Researcher: The target is an HTH cro/C1-type domain-containing protein: MTPPDDEEPTGIHCRLDELLAERGMTLAHLSALVGVSVVNLSILKNDRARAIRYSTLVAVCRALDCEVGDLLVRAR

The starting nanobody, numbered sequentially, is: QVQLQESGGGLVQAGGSLRLSCAASGNAFDIYVMGWYRQAPGKEREFVAAINIIGLTAYADSVKGRFTISRDNAKNTVYLQMNSLKPEDTAVYYCASPFTEYWGQGTQVTVSS

This is the structural model for those sequences.
């Protein structure tokens, strides 16, 4: 079951798009490197995730060599 | 404090194979993802392949099925096996840790027809 994606803003911005673009990598490349589905990473990348598992955060941040606060910031 | 040194480049005929190596020294245990980029004259540097410390891999669409990346963590060394080489693969190949901005000096690969 997937909640409606455009019902309201999450209040959190994910910087995944910027981090990948700087490295010339795609979402599919990251998905392969962390073992997280492209669908879940896409929801995160587009600021539509309502929840995220800590295991996903750890896997993504380790692959990107960043802190959670580098990846996720409060939206204005 | 990570140094990356590539080796194994050279001249090869189309359809041939070449194996690149990248030795990492310094605090290499902190590098979760290692990979290869390439840059042909007049073009932007592009992603080729990456591998994480547990062996998960990613490839650019242009090299899938032809290139294989592997990693020997005991030696802090990453390898790129390049098979079925094409003239379009001609480039300087850089070993990199793409998310920590450590880069090697590059090794030339030239594929003749």
């Amino acid at each position: 079951m997937t909640p409606p994606d455009d019902e309201e803003p999450t209040g959190i911005h994910c910087r995944l798009d910027e981090l990948l673009a700087e490295r010339g990598m795609t979402l599919a490349h990251l998905s392969a490197l962390v073992g997280v589905s492209v669908v879940n990473l896409s929801i995160l990348k587009n600021d539509r995730a309502r929840a995220i598992r800590y295991s996903t955060l750890v896997a993504v941040c380790r692959a990107l060599d960043c802190e959670v606060g580098d990846l996720l910031v409060r939206a204005r | 404090q990570v140094q990356l040194q590539e080796s194994g480049g050279g001249l090869v005929q189309a359809g041939g194979s070449l194996r690149l190596s990248c030795a990492a020294s310094g605090n290499a245990f902190d590098i979760y993802v290692m990979g290869w980029y390439r840059q042909a004259p007049g073009k932007e540097r592009e992603f080729v392949a990456a591998i994480n410390i547990i062996g998960l891999t990613a490839y650019a669409d242009s090299v899938k099925g032809r290139f294989t990346i592997s990693r020997d963590n005991a030696k802090n060394t990453v390898y790129l096996q390049m098979n079925s080489l094409k003239p379009e693969d001609t480039a300087v190949y850089y070993c990199a840790s793409p998310f920590t901005e450590y880069w090697g000096q590059g090794t030339q690969v030239t594929v003749s027809s």

Modeller: Every structure here, and every gain, loss or tie, is a computed estimate rather than a measurement.

Researcher: The first variant makes Y32W and V33G in the binder's CDR1 and N52K in CDR2. Y32 rests on target R62 and A63, V33 also meets A63, and N52 hydrogen-bonds to the target's L33 backbone. What happens?

Modeller: Predicted affinity decreases sharply, and the model cannot place the binder reliably. Disturbing both contacts with target A63 may be responsible, as may the long, charged lysine, but the edits cannot be separated.

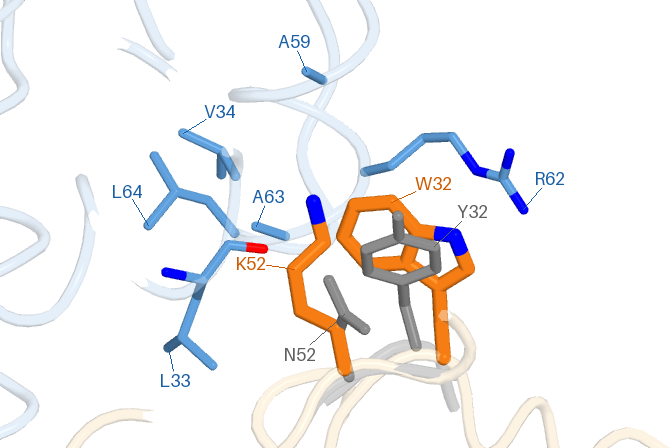
N52K and Y32W laid onto the baseline pose near target L33, R62 and A63, with old side chains gray, new ones orange and target residues blue. Here and below, any dashes link polar atoms that lie close in one sampled model; a bond that most other predictions lack is treated as absent in the text.

Researcher: What about N52D, L56F and Y59F in CDR2? Besides N52's hydrogen bond, L56 lies against target L33 and V34, and Y59's backbone bonds to target H29.

Modeller: This scores far below the baseline, with no dependable pose. Aspartate lacks asparagine's side-chain hydrogen-bond donor, which could matter beside the target's backbone.

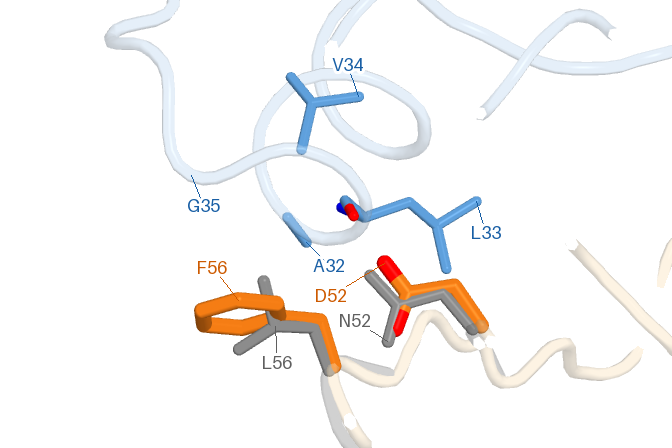
L56F and N52D laid onto the baseline pose beside target L33 and V34.

Researcher: In CDR3, take P98W and F99V. Both original residues contact target R23 and bond to it through their backbones, and F99 also reaches target M25, A63 and L64.

Modeller: The pair is expected to hurt badly, and no convincing complex forms. A bulky tryptophan followed by a branched valine may reshape the backbone that meets target R23.

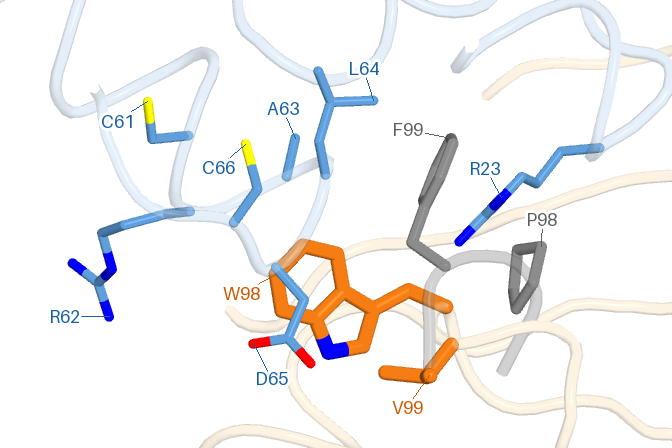
F99V and P98W laid onto the baseline pose near target R23, A63 and L64.

Researcher: And V33I, L56K and Y59F? These replace the residues touching target A63, L33 with V34, and H29, respectively.

Modeller: The score is about level, so the baseline stays. Binder I33 keeps target A63 and adds L33, while K56 only grazes target A32, L33 and G35. F59 retains the bond to target H29, as a backbone interaction needs no tyrosine hydroxyl.

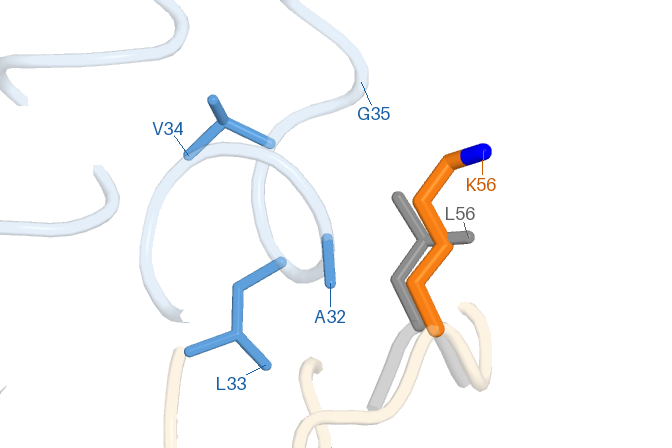
L56K beside target A32, L33, V34 and G35.

Researcher: Consider Y32D, I51F and F99V. Y32 covers target R62 and A63, I51 in CDR2 just brushes target L33, and F99 spans target R23, M25, A63 and L64.

Modeller: By the model, this is much less likely to bind, and its placement is uncertain. Aspartate might suit an arginine neighbour, but it offers little of tyrosine's flat packing surface. Either other edit could also be responsible.

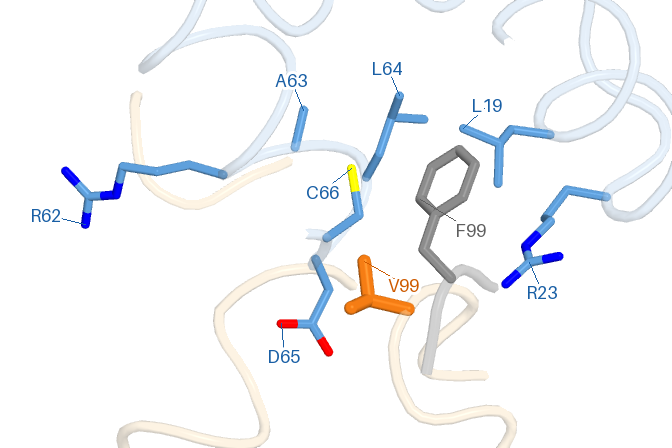
F99V laid onto the baseline pose among target R23, A63, L64 and D65.

Researcher: How do Y32S and P98R fare with F99V? Y32 sits on target R62 and A63, and P98 and F99 both meet target R23.

Modeller: They are predicted to weaken binding greatly, leaving no trustworthy pose. R98 may be repelled by target R23. F99V has accompanied three large losses, though always with other edits.

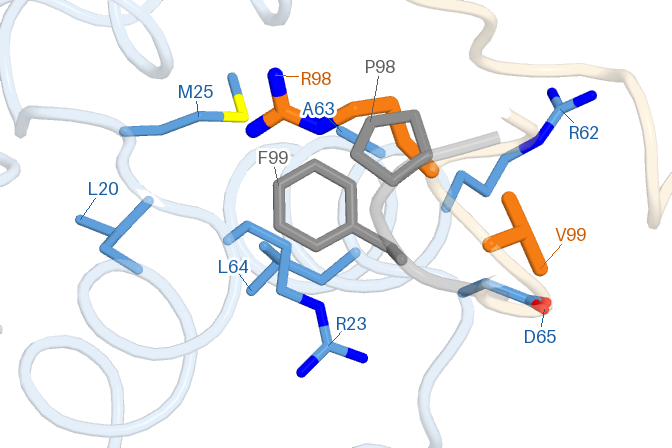
P98R and F99V laid onto the baseline pose near target R23, M25 and A63.

Researcher: Now I54D and F99G. I54, in CDR2, has no lasting target contact, while F99 touches target R23, M25, A63 and L64.

Modeller: Predicted affinity increases greatly, and this becomes the baseline. D54 makes no lasting contact either, and G99 only skims target R23, L64 and D65, so the contacts don't explain the gain. Glycine may let CDR3 settle with less strain, but D54 could contribute too.

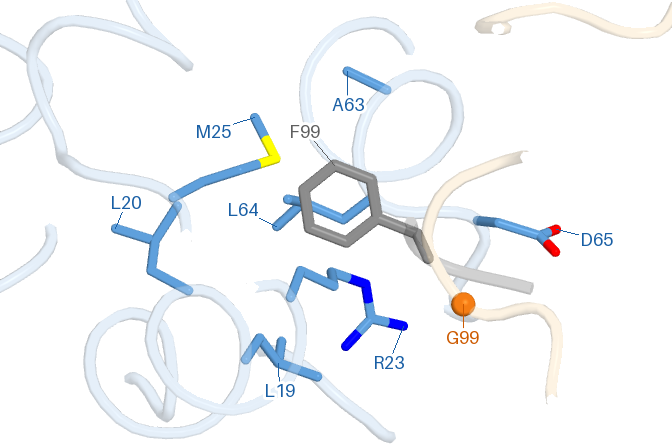
F99G near target R23, M25, L64 and D65.

Researcher: From there, what of V33T and G99E? V33 leans on target A63, and G99 lightly touches target R23, L64 and D65.

Modeller: The variant scores far below the baseline and has no settled pose. Threonine brings a hydroxyl to a nonpolar contact, while glutamate adds bulk and a negative charge near target D65. Either might be costly.

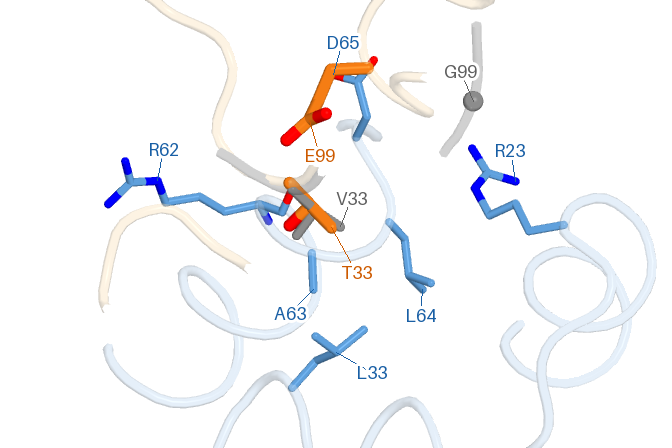
V33T and G99E laid onto the baseline pose near target R23, A63 and D65.

Researcher: Take D30Q and L56W. D30, in CDR1, has no consistent contact, and L56 now rests only on target L33.

Modeller: Predicted affinity is essentially unchanged, so neither is kept. Q30 makes no steady contact, while W56 spreads over target L33, V34 and G35. There seems to be room for a large ring, but the extra coverage brings no evident benefit.

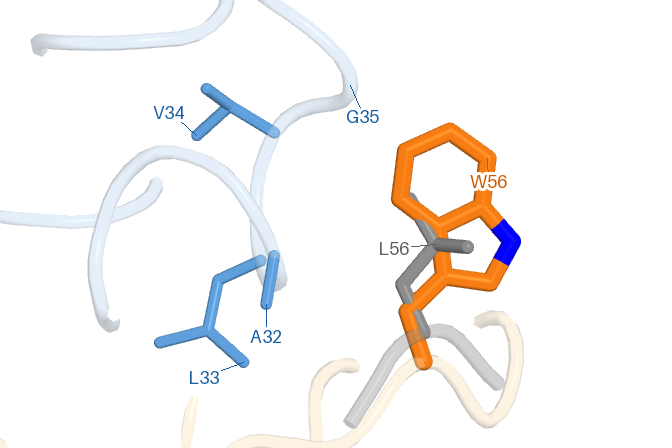
L56W beside target L33, V34 and G35.

Researcher: What about Y32K, L56V and G99K? Y32 meets target R62 and A63, L56 meets target L33, and G99 skims target R23, L64 and D65.

Modeller: These are expected to hurt severely, and the model finds no reliable arrangement. Each lysine would sit near a target arginine, so repulsion is plausible, though the shorter valine could also play a part.

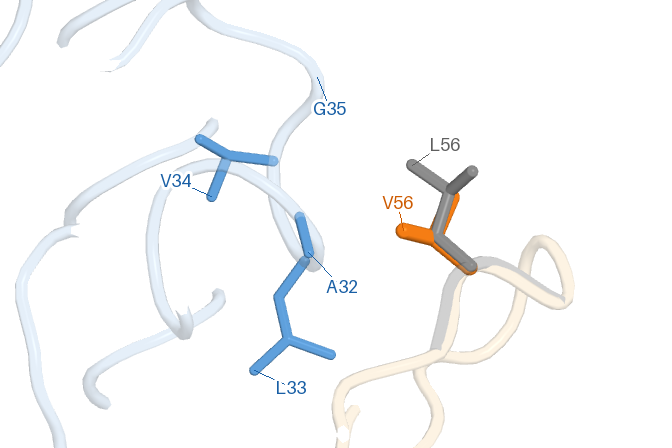
L56V laid onto the baseline pose beside target L33 and V34.

Researcher: Suppose we make L56Y, Y59W and G99P. L56 contacts target L33, Y59's backbone bonds to target H29, and G99 sits loosely by target R23, L64 and D65.

Modeller: The model makes this far less likely to bind. Y56 covers target L33, V34 and G35, and W59 keeps the backbone bond. P99 presses on target R23, L64 and D65 and bonds to R23 through its backbone, but binder P98 loses its packing against R23. Two consecutive prolines may leave the loop too stiff, despite the added contacts.

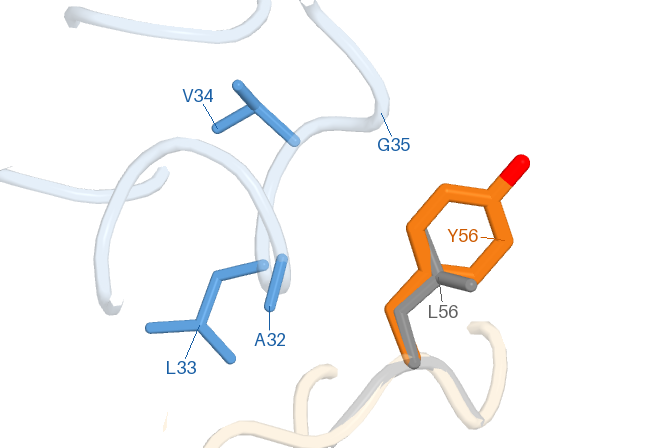
L56Y beside target L33, V34 and G35.

Researcher: And N52T, P98L and T100L? N52 bonds to the target's L33 backbone, P98 lies against target R23, and T100, in CDR3, currently has no stable contact.

Modeller: This scores above the baseline and replaces it. T52 trades the hydrogen bond for packing on target L33. L98 reaches target M25 and bonds to R23 through its backbone, and L100 lies against R23. These nonpolar contacts may outweigh two apparent costs: binder Y32 leaves target A63, and binder E101 comes near the like-charged target D65.

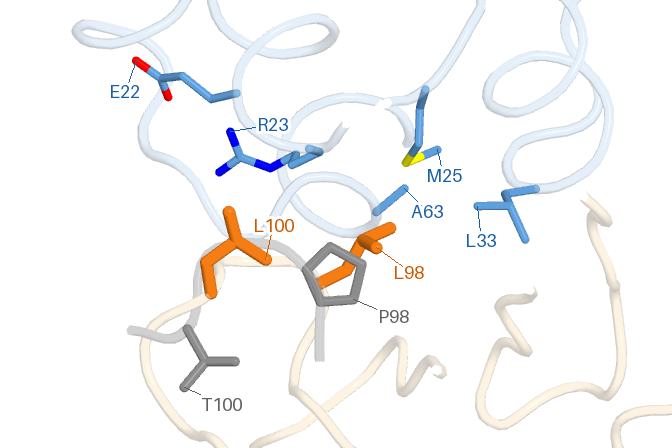
P98L and T100L near target E22, R23 and M25.

Researcher: Consider F29G, V33A and L56N. F29, in CDR1, has no regular contact, V33 touches target A63, and L56 touches target L33.

Modeller: The trio is predicted to strengthen binding, and all three carry forward. N56 keeps the packing on target L33 and adds a hydrogen bond to its backbone, a role N52 once had. Binder A33 still meets target A63, and Y32 regains it, perhaps because alanine leaves more room. Binder G29 makes no steady contact, and framework R45 loses a bond to the target's E22 backbone. No edit can be credited alone.

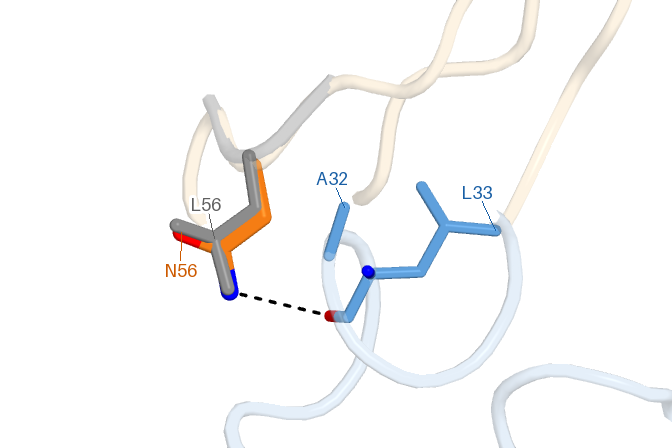
L56N beside target A32 and L33.

Researcher: What do Y32Q, T52Y and A58H do? Y32 now hydrogen-bonds to target R62 as well as covering R62 and A63. T52 contacts target L33, and A58, in CDR2, sits against target H29 and L33.

Modeller: Predicted affinity decreases steeply, with no credible pose. Two rings replacing small side chains may crowd the target helix carrying H29 and L33, and glutamine gives up the aromatic surface at 32.

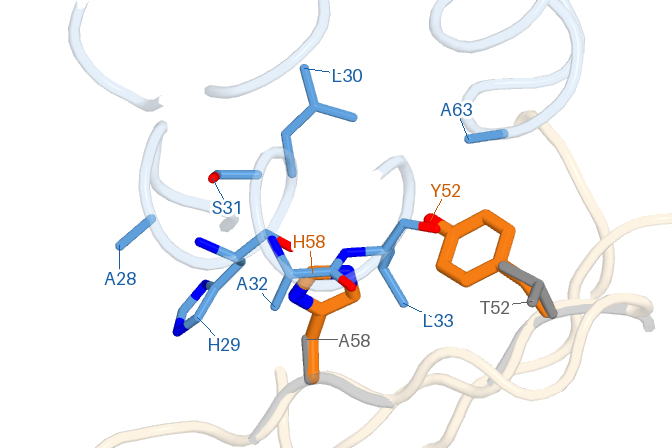
A58H and T52Y laid onto the baseline pose near target H29, A32 and L33.

Researcher: Take Y32D, L98Q and L100F. Y32 engages target R62 and A63, L98 packs against target M25 with a backbone bond to R23, and L100 now touches target E22 and R23.

Modeller: This scores far below the baseline, and the binder has no clear position. Polar glutamine may suit target M25 poorly. Every variant replacing Y32 has also lost heavily, though none changes it alone.

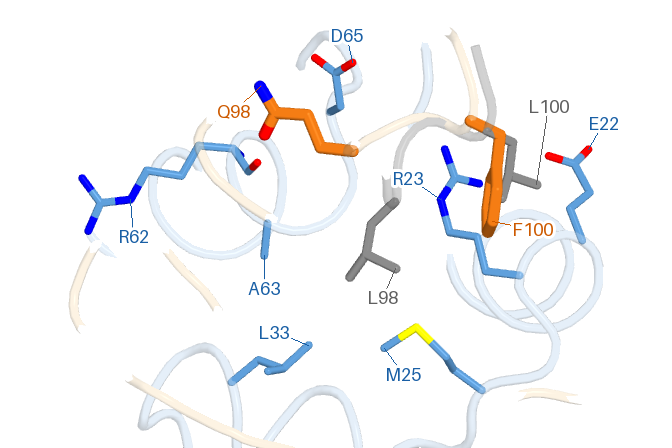
L98Q and L100F laid onto the baseline pose near target E22, R23 and M25.

Researcher: How about D54S, Y59E and L98G? D54 now grazes target R62, Y59's backbone bonds to target H29, and L98 meets target M25 and R23.

Modeller: They are expected to hurt, so the baseline stands. E59 and G98 keep their backbone bonds, but G98 no longer reaches target M25, and S54 has no lasting contact. The missing leucine packing is a likely cost, though the charge changes at 54 and 59 may matter too.

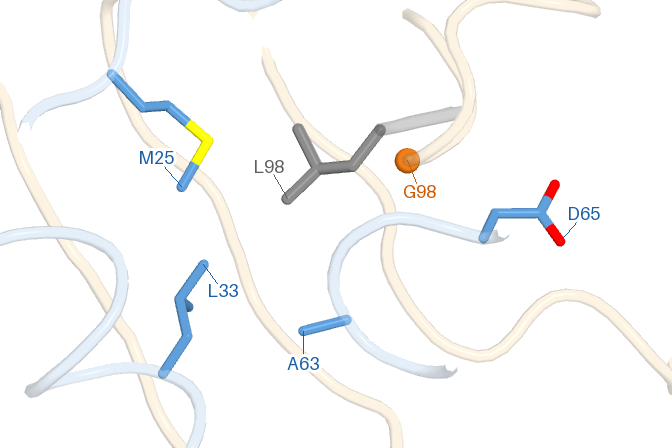
L98G near target M25, L33 and A63.

Researcher: And A33R, T57P and A58L? Binder A33 touches target A63, T57 in CDR2 brushes target A32 and L33, and A58 rests on target H29 and L33.

Modeller: These are predicted to weaken binding greatly, and no pose is convincing. Arginine and leucine may overfill the spaces the alanines occupy, and proline could distort the strand leading to binder Y59.

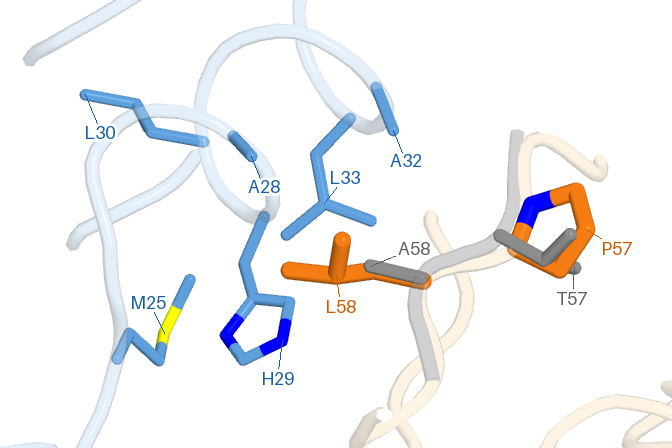
A58L and T57P laid onto the baseline pose near target H29, A32 and L33.

Researcher: Which design is best overall, and what does this target want?

Modeller: The best carries F29G, V33A, N52T, I54D, L56N, P98L, F99G and T100L. It scores far above the start, with a confidently predicted interface: QVQLQESGGGLVQAGGSLRLSCAASGNAGDIYAMGWYRQAPGKEREFVAAITIDGNTAYADSVKGRFTISRDNAKNTVYLQMNSLKPEDTAVYYCASLGLEYWGQGTQVTVSS

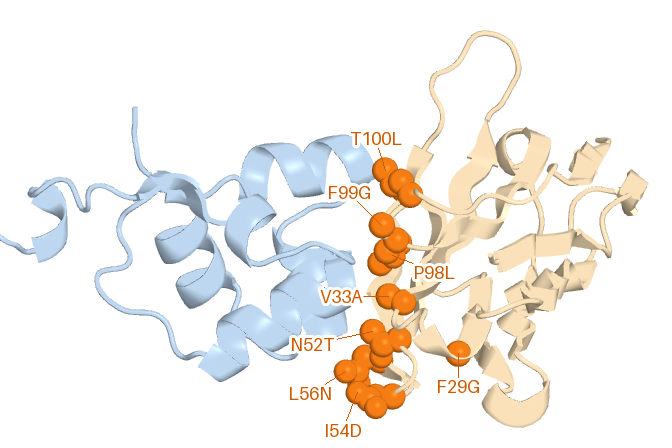
The whole final complex, with the target pale blue, the binder pale orange and side chains that differ from the start as orange spheres.

Modeller: The predictions favor compact binder side chains around target H29 and L33: A50, T52 and A58 for packing, with N56 bonding to the target's backbone. Binder 59 works through its backbone, which keeps its bond with several different side chains. At target R62 and A63, they favor binder Y32 beside a small nonpolar residue at 33.

Along target E22 to M25, they favor leucines at binder 98 and 100 with glycine between them. Framework Y37 bonds to the target's R23 backbone, and F47 covers target G24, M25 and H29, though neither is varied here.

They argue against replacing binder Y32, enlarging 58, putting valine, proline or a charge at 99, and adding positive charge near target R23 or R62. Because the edits come in groups, each preference is an inference, and extra contacts alone do not guarantee higher predicted affinity.